Scientist: How does a nanobody grip a site where greasy side chains sit among charged groups and backbone that needs hydrogen bond partners? The target is a YokE-like PH domain-containing protein from Staphylococcus.

Target sequence: MILDKINPNDLFPTEQIESSVLGKMAYPMNGEIKIFEAAYVATNERLILNVDMAGEFYYRNIGYNEIQNVKLTEEALDITFEIGTFTLKDFNYEEAEQFVDYIQNK

Starting nanobody: QLQLVESGGGLVQAGGSLRLSCTASGSAYTMGWFRQGPGKEREFVAYILVPFGITYYADSVKGRFTISRDNAKNTLYLQMNSLKSEDTAVYYCAAENIINDELETVWGKGTRVTVSS

Backbone model:
């Protein structure tokens, strides 16, 4: 699964995954909307955004101080940074609630 | 309202290099370069997916063109090396977003690149 693709060597020695939410992320590509498996992963140090693009796994580290807003609805979990708002869909709502609670206490 | 302004086009000899710039007034999920040659349909050149920085290239430009983005300046670049006459086209910057589950695409005005033999 996408969460198993986090390289342990990329985590600090004391870093632990505290919350995560799996879902789908849509990207516009050449006039079409493509859907990829994605996850928001919160550690005690940072937020990690993960995406699986046809078996190629990408991630981006985001400092908690870079998050401008987090919005959860029944249908979408949005995180806003300086470069835009990114949307996760098709997630487990209870996991998303726990994730938002964790992020908002950092 | 998102606006895109291209620059950097011009006349260059075959084998030469040119760098195009596109300054955006806002953010987008996907930004890219397209081109339209004389008598041809507009075609894909390169994409970059934000925030991951993942890039895709048309086969005709792989190894010669490099797309990049300066997030601080909100500027997209296309470095074009080893230019060929076939690269002659108007180059368009594009930004694609998903608004209310629908695709929205914004185009720049275009910048002309002419490659002389």
């Amino acid at each position: 699964m996408i969460l198993d693709k986090i390289n342990p060597n990329d985590l600090f020695p004391t870093e632990q995954i505290e919350s995560s939410v799996l879902g789908k992320m849509a990207y516009p590509m050449n006039g079409e909307i493509k859907i990829f498996e994605a996850a928001y992963v919160a550690t005690n140090e940072r937020l990690i955004l993960n995406v699986d693009m046809a078996g190629e796994f990408y991630y981006r580290n985001i400092g908690y101080n870079e998050i401008q807003n987090v919005k959860l609805t029944e249908e979408a979990l949005d995180i806003t940074f300086e470069i835009g708002t990114f949307t996760l869909k098709d997630f487990n709502y209870e996991e998303a609630e726990q994730f938002v609670d964790y992020i908002q206490n950092k | 309202q998102l606006q895109l302004v291209e620059s950097g086009g011009g006349l260059v000899q075959a084998g030469g290099s040119l760098r195009l710039s596109c300054t955006a007034s806002g953010s987008a999920y996907t930004m890219g370069w397209f081109r339209q040659g004389p008598g041809k349909e507009r075609e894909f050149v390169a994409y970059i997916l934000v925030p991951f920085g993942i890039t895709y290239y048309a086969d005709s430009v792989k190894g010669r063109f490099t797309i990049s983005r300066d997030n601080a300046k909100n500027t997209l670049y296309l470095q074009m090396n080893s230019l060929k006459s076939e690269d002659t086209a108007v180059y368009y910057c594009a930004a694609e977003n998903i608004i209310n589950d629908e695709l929205e695409t914004v185009w720049g005005k275009g910048t002309r690149v002419t490659v002389s033999s």

Colleague: The structures and binding effects here are all computed, and none is measured. Numbering is sequential along each chain, not an antibody scheme. Changes are always in the binder, and the residues they touch are the target's.

Scientist: The starting design is our first baseline. Take F to Y at position 52 and I to T at 98. F52 touches target Y27, L49, V51, Y59 and R60; I98 touches A26, Y27, P28 and I33. Does this improve or worsen predicted binding?

Colleague: It worsens it greatly. No reliable pose emerges, so contacts cannot explain it. Both changes bring hydroxyls to greasy surfaces, which may be costly.

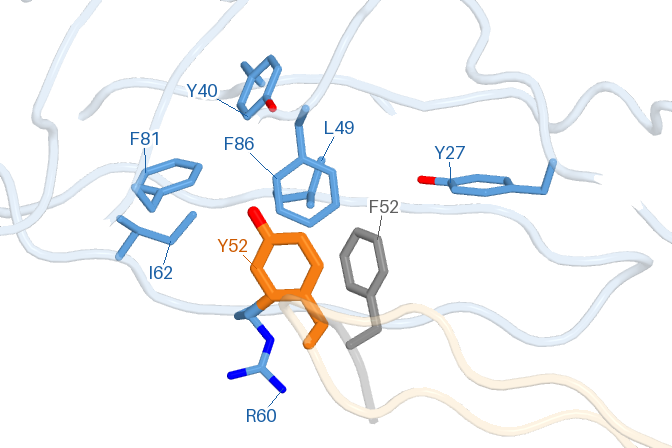
F to Y at 52 near target Y27, L49, R60 and F86, with the old side chain gray, the new orange and the target blue. Throughout, dashed lines are the polar contacts of just the one model drawn; the text counts only contacts that most of the models share.

Scientist: Binder L49 rests on Y27, M29 and M53. Is binding enhanced by L to P at position 49?

Colleague: No, predicted binding is sharply diminished, and the pose is uncertain. Proline lacks an amide hydrogen and may distort the backbone here.

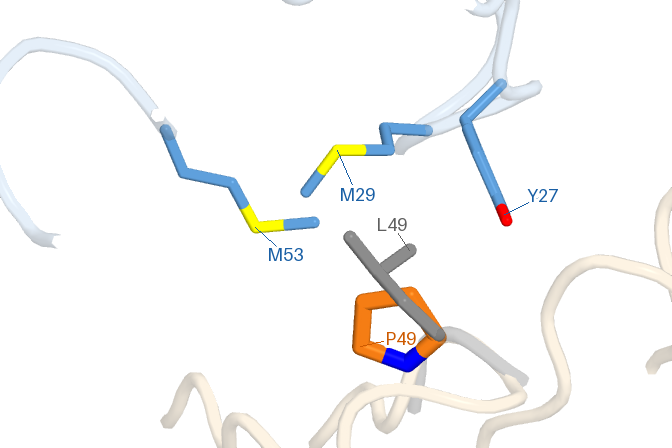
L to P at 49, with target Y27, M29 and M53.

Scientist: Binder D101 forms a salt bridge with K89. Is D to W at position 101 stronger, weaker or no different?

Colleague: Weaker, as modelled. Tryptophan lies against T87 and K89, apparently a poor trade for the charge pair, and binder Y29 and N71 also lose contacts.

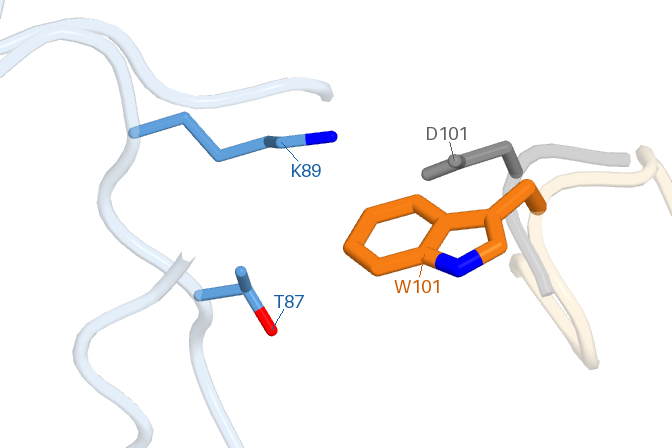
D to W at 101, with target T87 and K89.

Scientist: Binder P51 touches R60, I83 and F86, and its backbone hydrogen bonds to R60. How does P to E at position 51 stack up against the baseline?

Colleague: Roughly level in the predictions, so it is not kept. Glutamate adds a salt bridge to R60 and a backbone bond to Y27, perhaps offset by placing charge beside F81, I83 and F86.

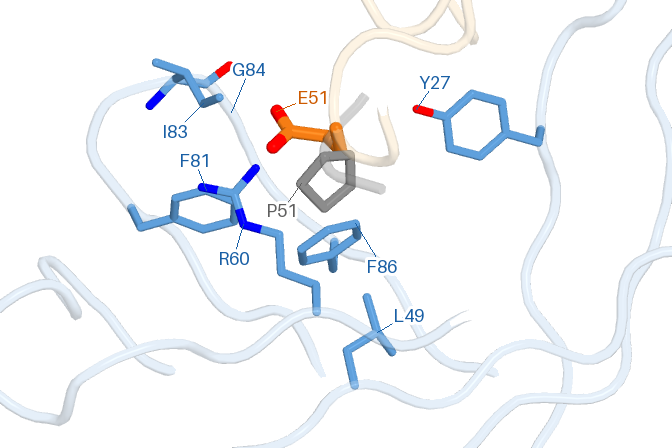
P to E at 51, with target Y27, R60, F81, I83 and F86.

Scientist: Consider Y to M at position 29, F to M at 52 and I to V at 98. Binder Y29 touches Y27 and P28 and hydrogen bonds to T87; the other two also meet Y27. Better or worse?

Colleague: Predicted binding worsens. The T87 bond disappears, and positions 52 and 98 both leave Y27. Thinner packing is plausible, though no single change can be blamed.

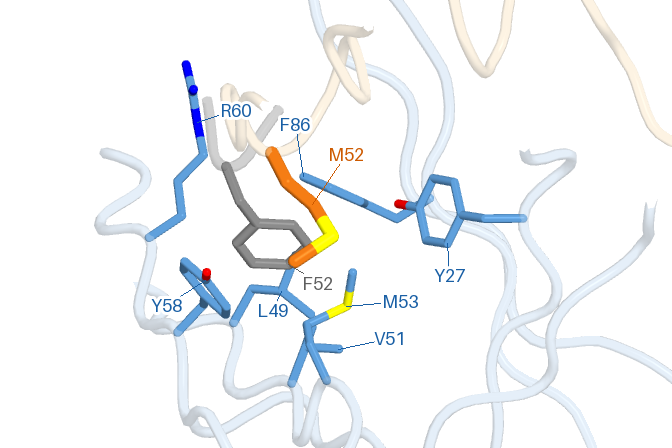
F to M at 52, with target Y27, L49, V51 and F86.

Scientist: From those same residues around target Y27, is binding enhanced by Y to E at position 29, F to L at 52 and I to M at 98?

Colleague: No, it is computed to diminish. Glutamate only grazes Y27 and P28, leucine misses Y59 and R60, and methionine misses A26 and Y27. Lost coverage again seems likely.

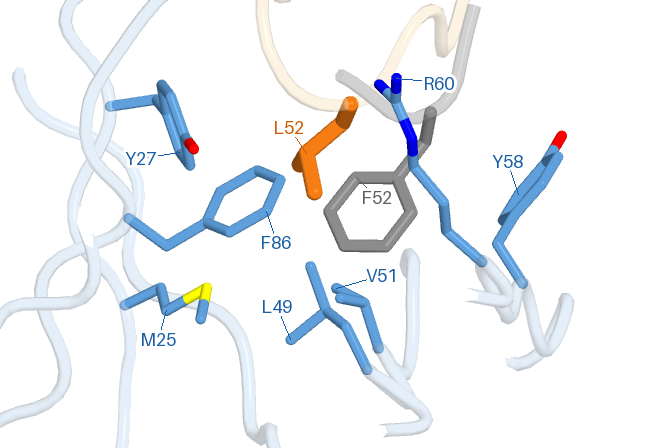
F to L at 52, with target Y27, L49, V51 and F86.

Scientist: How would you class F to M at position 52 alone, removing the ring that meets Y27: stronger, weaker or unchanged?

Colleague: A weaker predicted binder. Methionine keeps the other partners and adds F86 but loses Y27, suggesting that a flat ring fits better than a flexible chain.

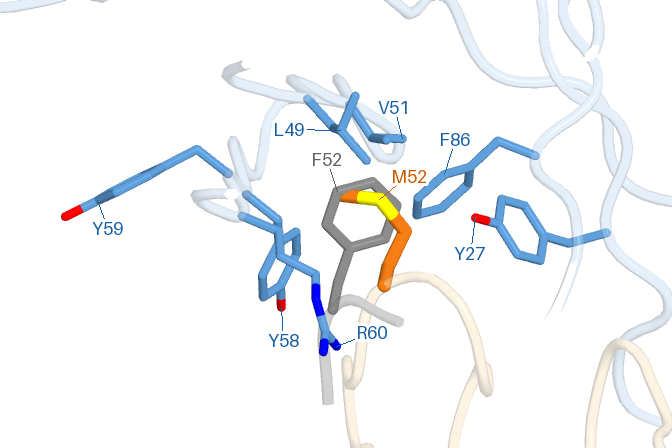
F to M at 52, with target Y27, L49, V51, Y59, R60 and F86.

Scientist: This round pairs T to V at position 30 with L to P at 49. T30 touches P28 and bonds to its backbone; the leucine meets Y27, M29 and M53. How does it compare?

Colleague: Far behind the baseline in predicted binding, with no dependable pose. Proline alone does likewise, so valine's effect is unknown.

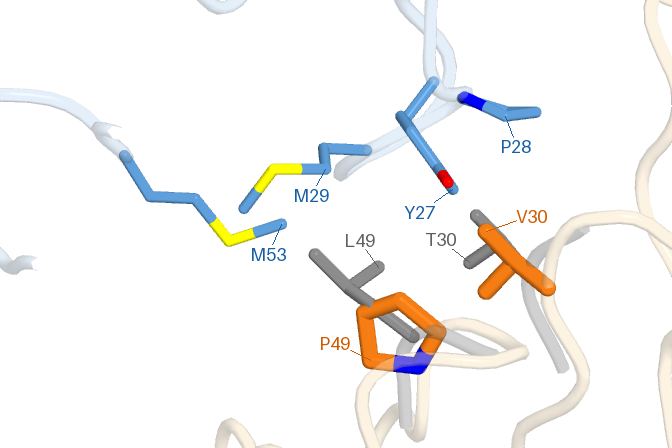
L to P at 49 and T to V at 30, with target Y27, P28, M29 and M53.

Scientist: Binder V50 touches I83, and its backbone bonds to Y27. Does V to F at position 50 improve or worsen binding?

Colleague: It improves predicted binding and becomes the baseline. Phenylalanine keeps both contacts and reaches F86, while binder F52 gains M25. The extra nonpolar contact probably helps.

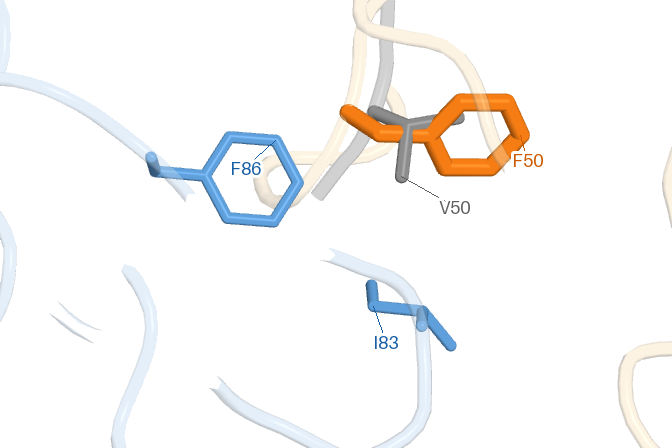
V to F at 50, with target I83 and F86.

Scientist: Binder Y29 now touches Y27, P28 and F86 and bonds to T87; P51 touches F86 and bonds to R60. Do Y to R at position 29 and P to L at 51 enhance binding?

Colleague: Yes, as modelled, and both carry forward. Each gains a backbone bond to Y27. Arginine bonds to the T85 backbone, and leucine nestles among target Y27, L49, F81, I83 and F86, while binder F50 loses its packing. Leucine may fill this greasy patch better, but the round does not separate the changes.

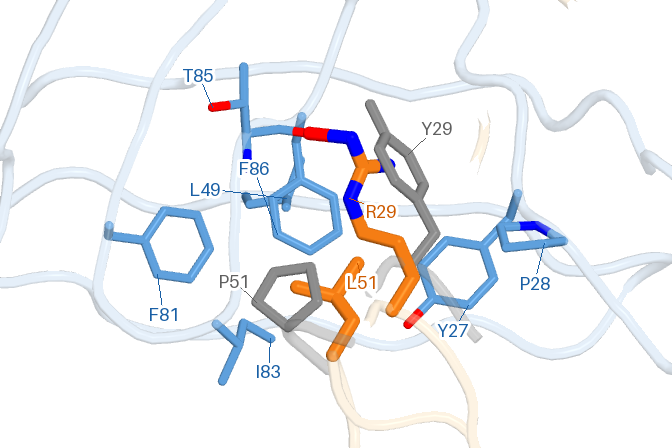
Y to R at 29 and P to L at 51, with target Y27, L49, F81, T85 and F86.

Scientist: Take L to V at position 49, F to V at 50 and N to G at 100. The leucine touches Y27 and M29, the F50 backbone bonds to Y27 and R60, and N100 has no lasting contact. Stronger, weaker or unchanged?

Colleague: Stronger by prediction, and the new baseline. Binder V49 adds M53, V50 regains I83, and G100 still has no steady partner. Perhaps the ring is dispensable once L51 covers F86, though individual credit is unclear.

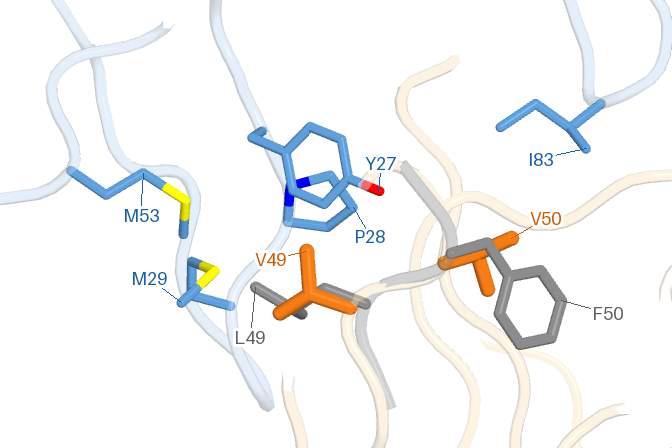
L to V at 49 and F to V at 50, with target Y27, M29, M53 and I83.

Scientist: Binder Y47 touches N30; E96 touches P28 and N30 and bonds to the N30 and G31 backbone. Where do Y to R at position 47 and E to Y at 96 stand against the baseline?

Colleague: Far behind, as computed. Arginine bonds to N30, but tyrosine drops glutamate's backbone bonds, and binder T30 and I54 lose packing. Those losses may contribute.

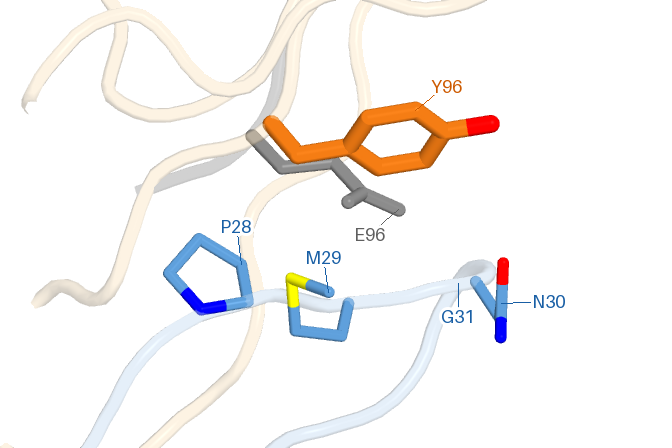
E to Y at 96, with target P28, M29, N30 and G31.

Scientist: Binder V50 again touches I83 and bonds to Y27. Does V to P at position 50 help or hurt?

Colleague: It hurts predicted binding badly. Proline merely brushes R60 and I83, and positions 50 and 51 both lose their backbone bonds to Y27. Its ring probably prevents that pairing.

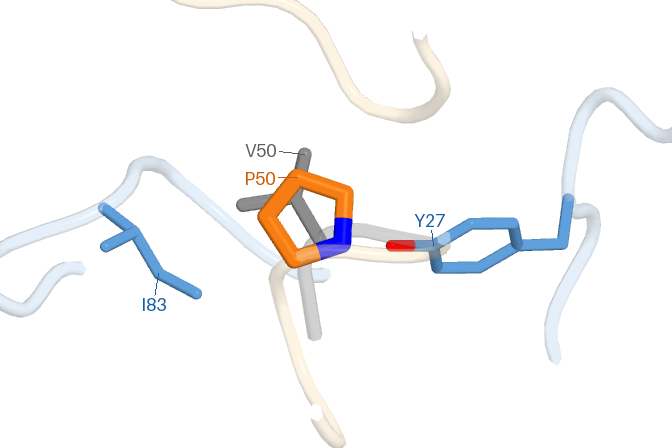
V to P at 50, with target Y27 and I83.

Scientist: Binder V49 touches Y27, M29 and M53; F52 now touches V51, M53, Y58, Y59 and R60. Is binding enhanced by V to T at position 49 with F to L at 52?

Colleague: No, it is expected to fall steeply. Threonine retains only Y27, leucine meets just Y27, L49 and V51, and binder R29 loses its Y27 and T85 bonds. Added polarity and the missing ring may both loosen the fit.

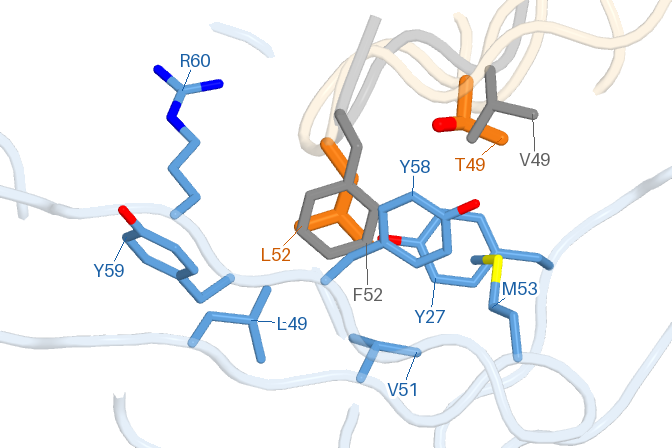
F to L at 52 and V to T at 49, with target Y27, V51, M53 and Y58.

Scientist: Sort V to I at position 50 with L to R at 103: stronger, weaker or unchanged? The valine meets Y27 and I83; the leucine meets P28, G31 and I33.

Colleague: Much weaker, by prediction. Arginine keeps those partners and bonds to the G31 backbone, but positions 50 and 29 lose their backbone bonds to Y27. Disturbed pairing may be responsible, through either change.

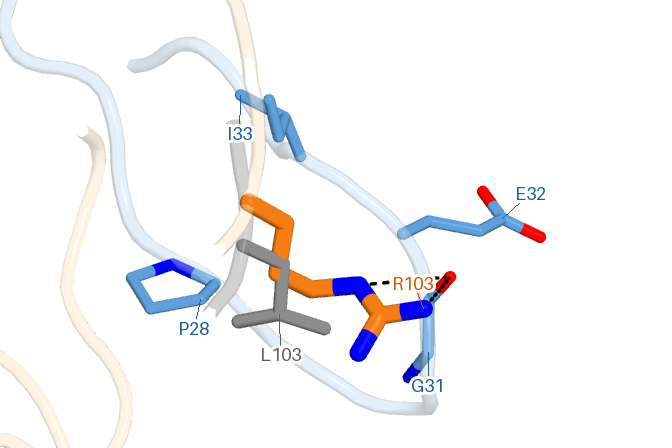
L to R at 103, with target P28, G31, E32 and I33.

Scientist: How do R to Y at position 29 and E to Y at 96 compare with the baseline? R29 contacts Y27, P28, T85 and F86; E96 contacts P28, N30 and G31.

Colleague: Roughly level in predicted binding, so the baseline stays. Y29 reproduces arginine's contacts, while Y96 touches only P28. Glutamate's bonds thus seem dispensable here, hinting that the earlier drop with Y96 involves arginine at 47.

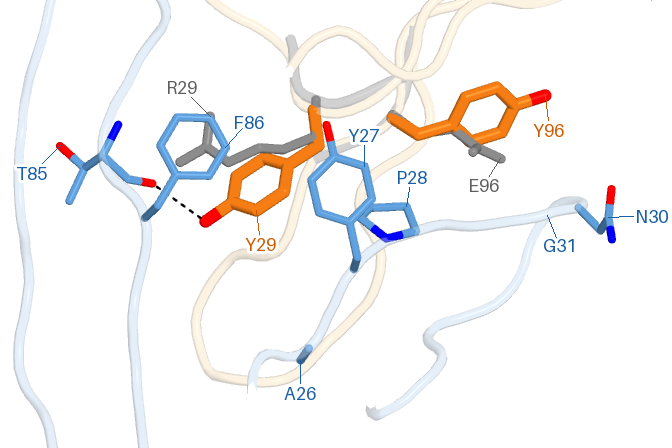
R to Y at 29 and E to Y at 96, with target Y27, P28, N30, T85 and F86.

Scientist: Binder I54 touches M53 and Y58, and E96 holds the N30 and G31 backbone. Do I to D at position 54 and E to R at 96 improve or worsen binding?

Colleague: They worsen predicted binding greatly, leaving no trustworthy pose to interpret. Charge against a greasy patch or the charge reversal could be responsible.

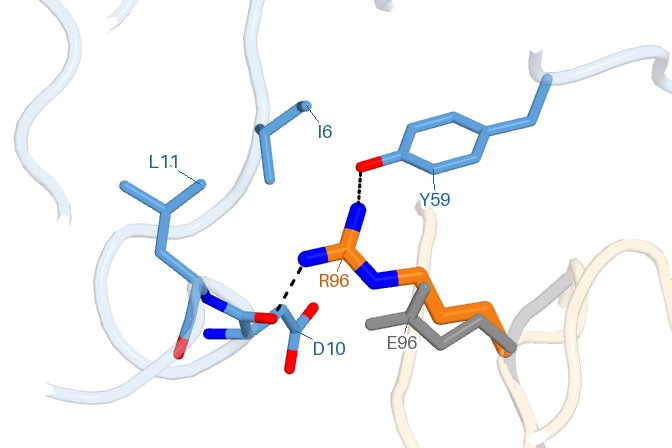
E to R at 96, with the old binder laid onto the new pose, near target I6, D10, L11 and Y59.

Scientist: Which design comes out best?

Colleague: The one carrying Y to R at 29, L to V at 49, P to L at 51 and N to G at 100, with valine restored at 50. It is predicted to bind far better than the start, with a confidently modelled interface.

Final sequence: QLQLVESGGGLVQAGGSLRLSCTASGSARTMGWFRQGPGKEREFVAYIVVLFGITYYADSVKGRFTISRDNAKNTLYLQMNSLKSEDTAVYYCAAENIIGDELETVWGKGTRVTVSS

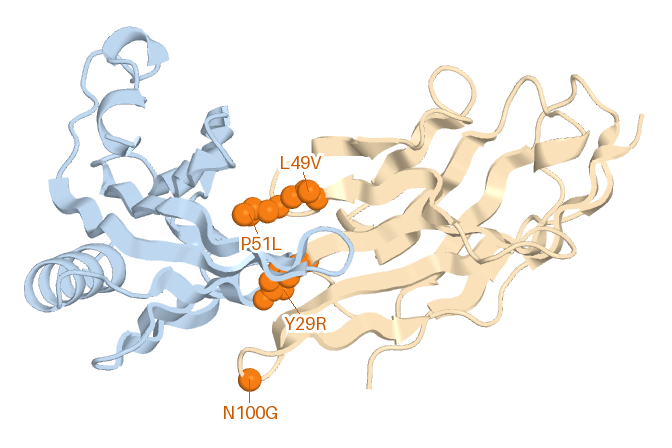
The final complex, target pale blue and binder pale orange, with side chains that differ from the start as orange spheres.

Scientist: So what does this target want from a binder?

Colleague: The predictions favor backbone hydrogen bonds from binder positions 29, 50 and 51 to target Y27, surrounded by nonpolar packing: valines at 49 and 50, leucine at 51 reaching F86, and phenylalanine at 52 against V51, M53 and Y58 through R60. Arginine or tyrosine appears to suit 29. Binder I54, I98 and L103 supply further greasy contacts, and D101 pairs with K89. The predictions disfavor proline at 49 or 50, losing the ring at 52, and trading the salt bridge for tryptophan. Polar replacements at 49, 54, 98 and 103, and arginine at 47, also look risky, though each appears only alongside other changes.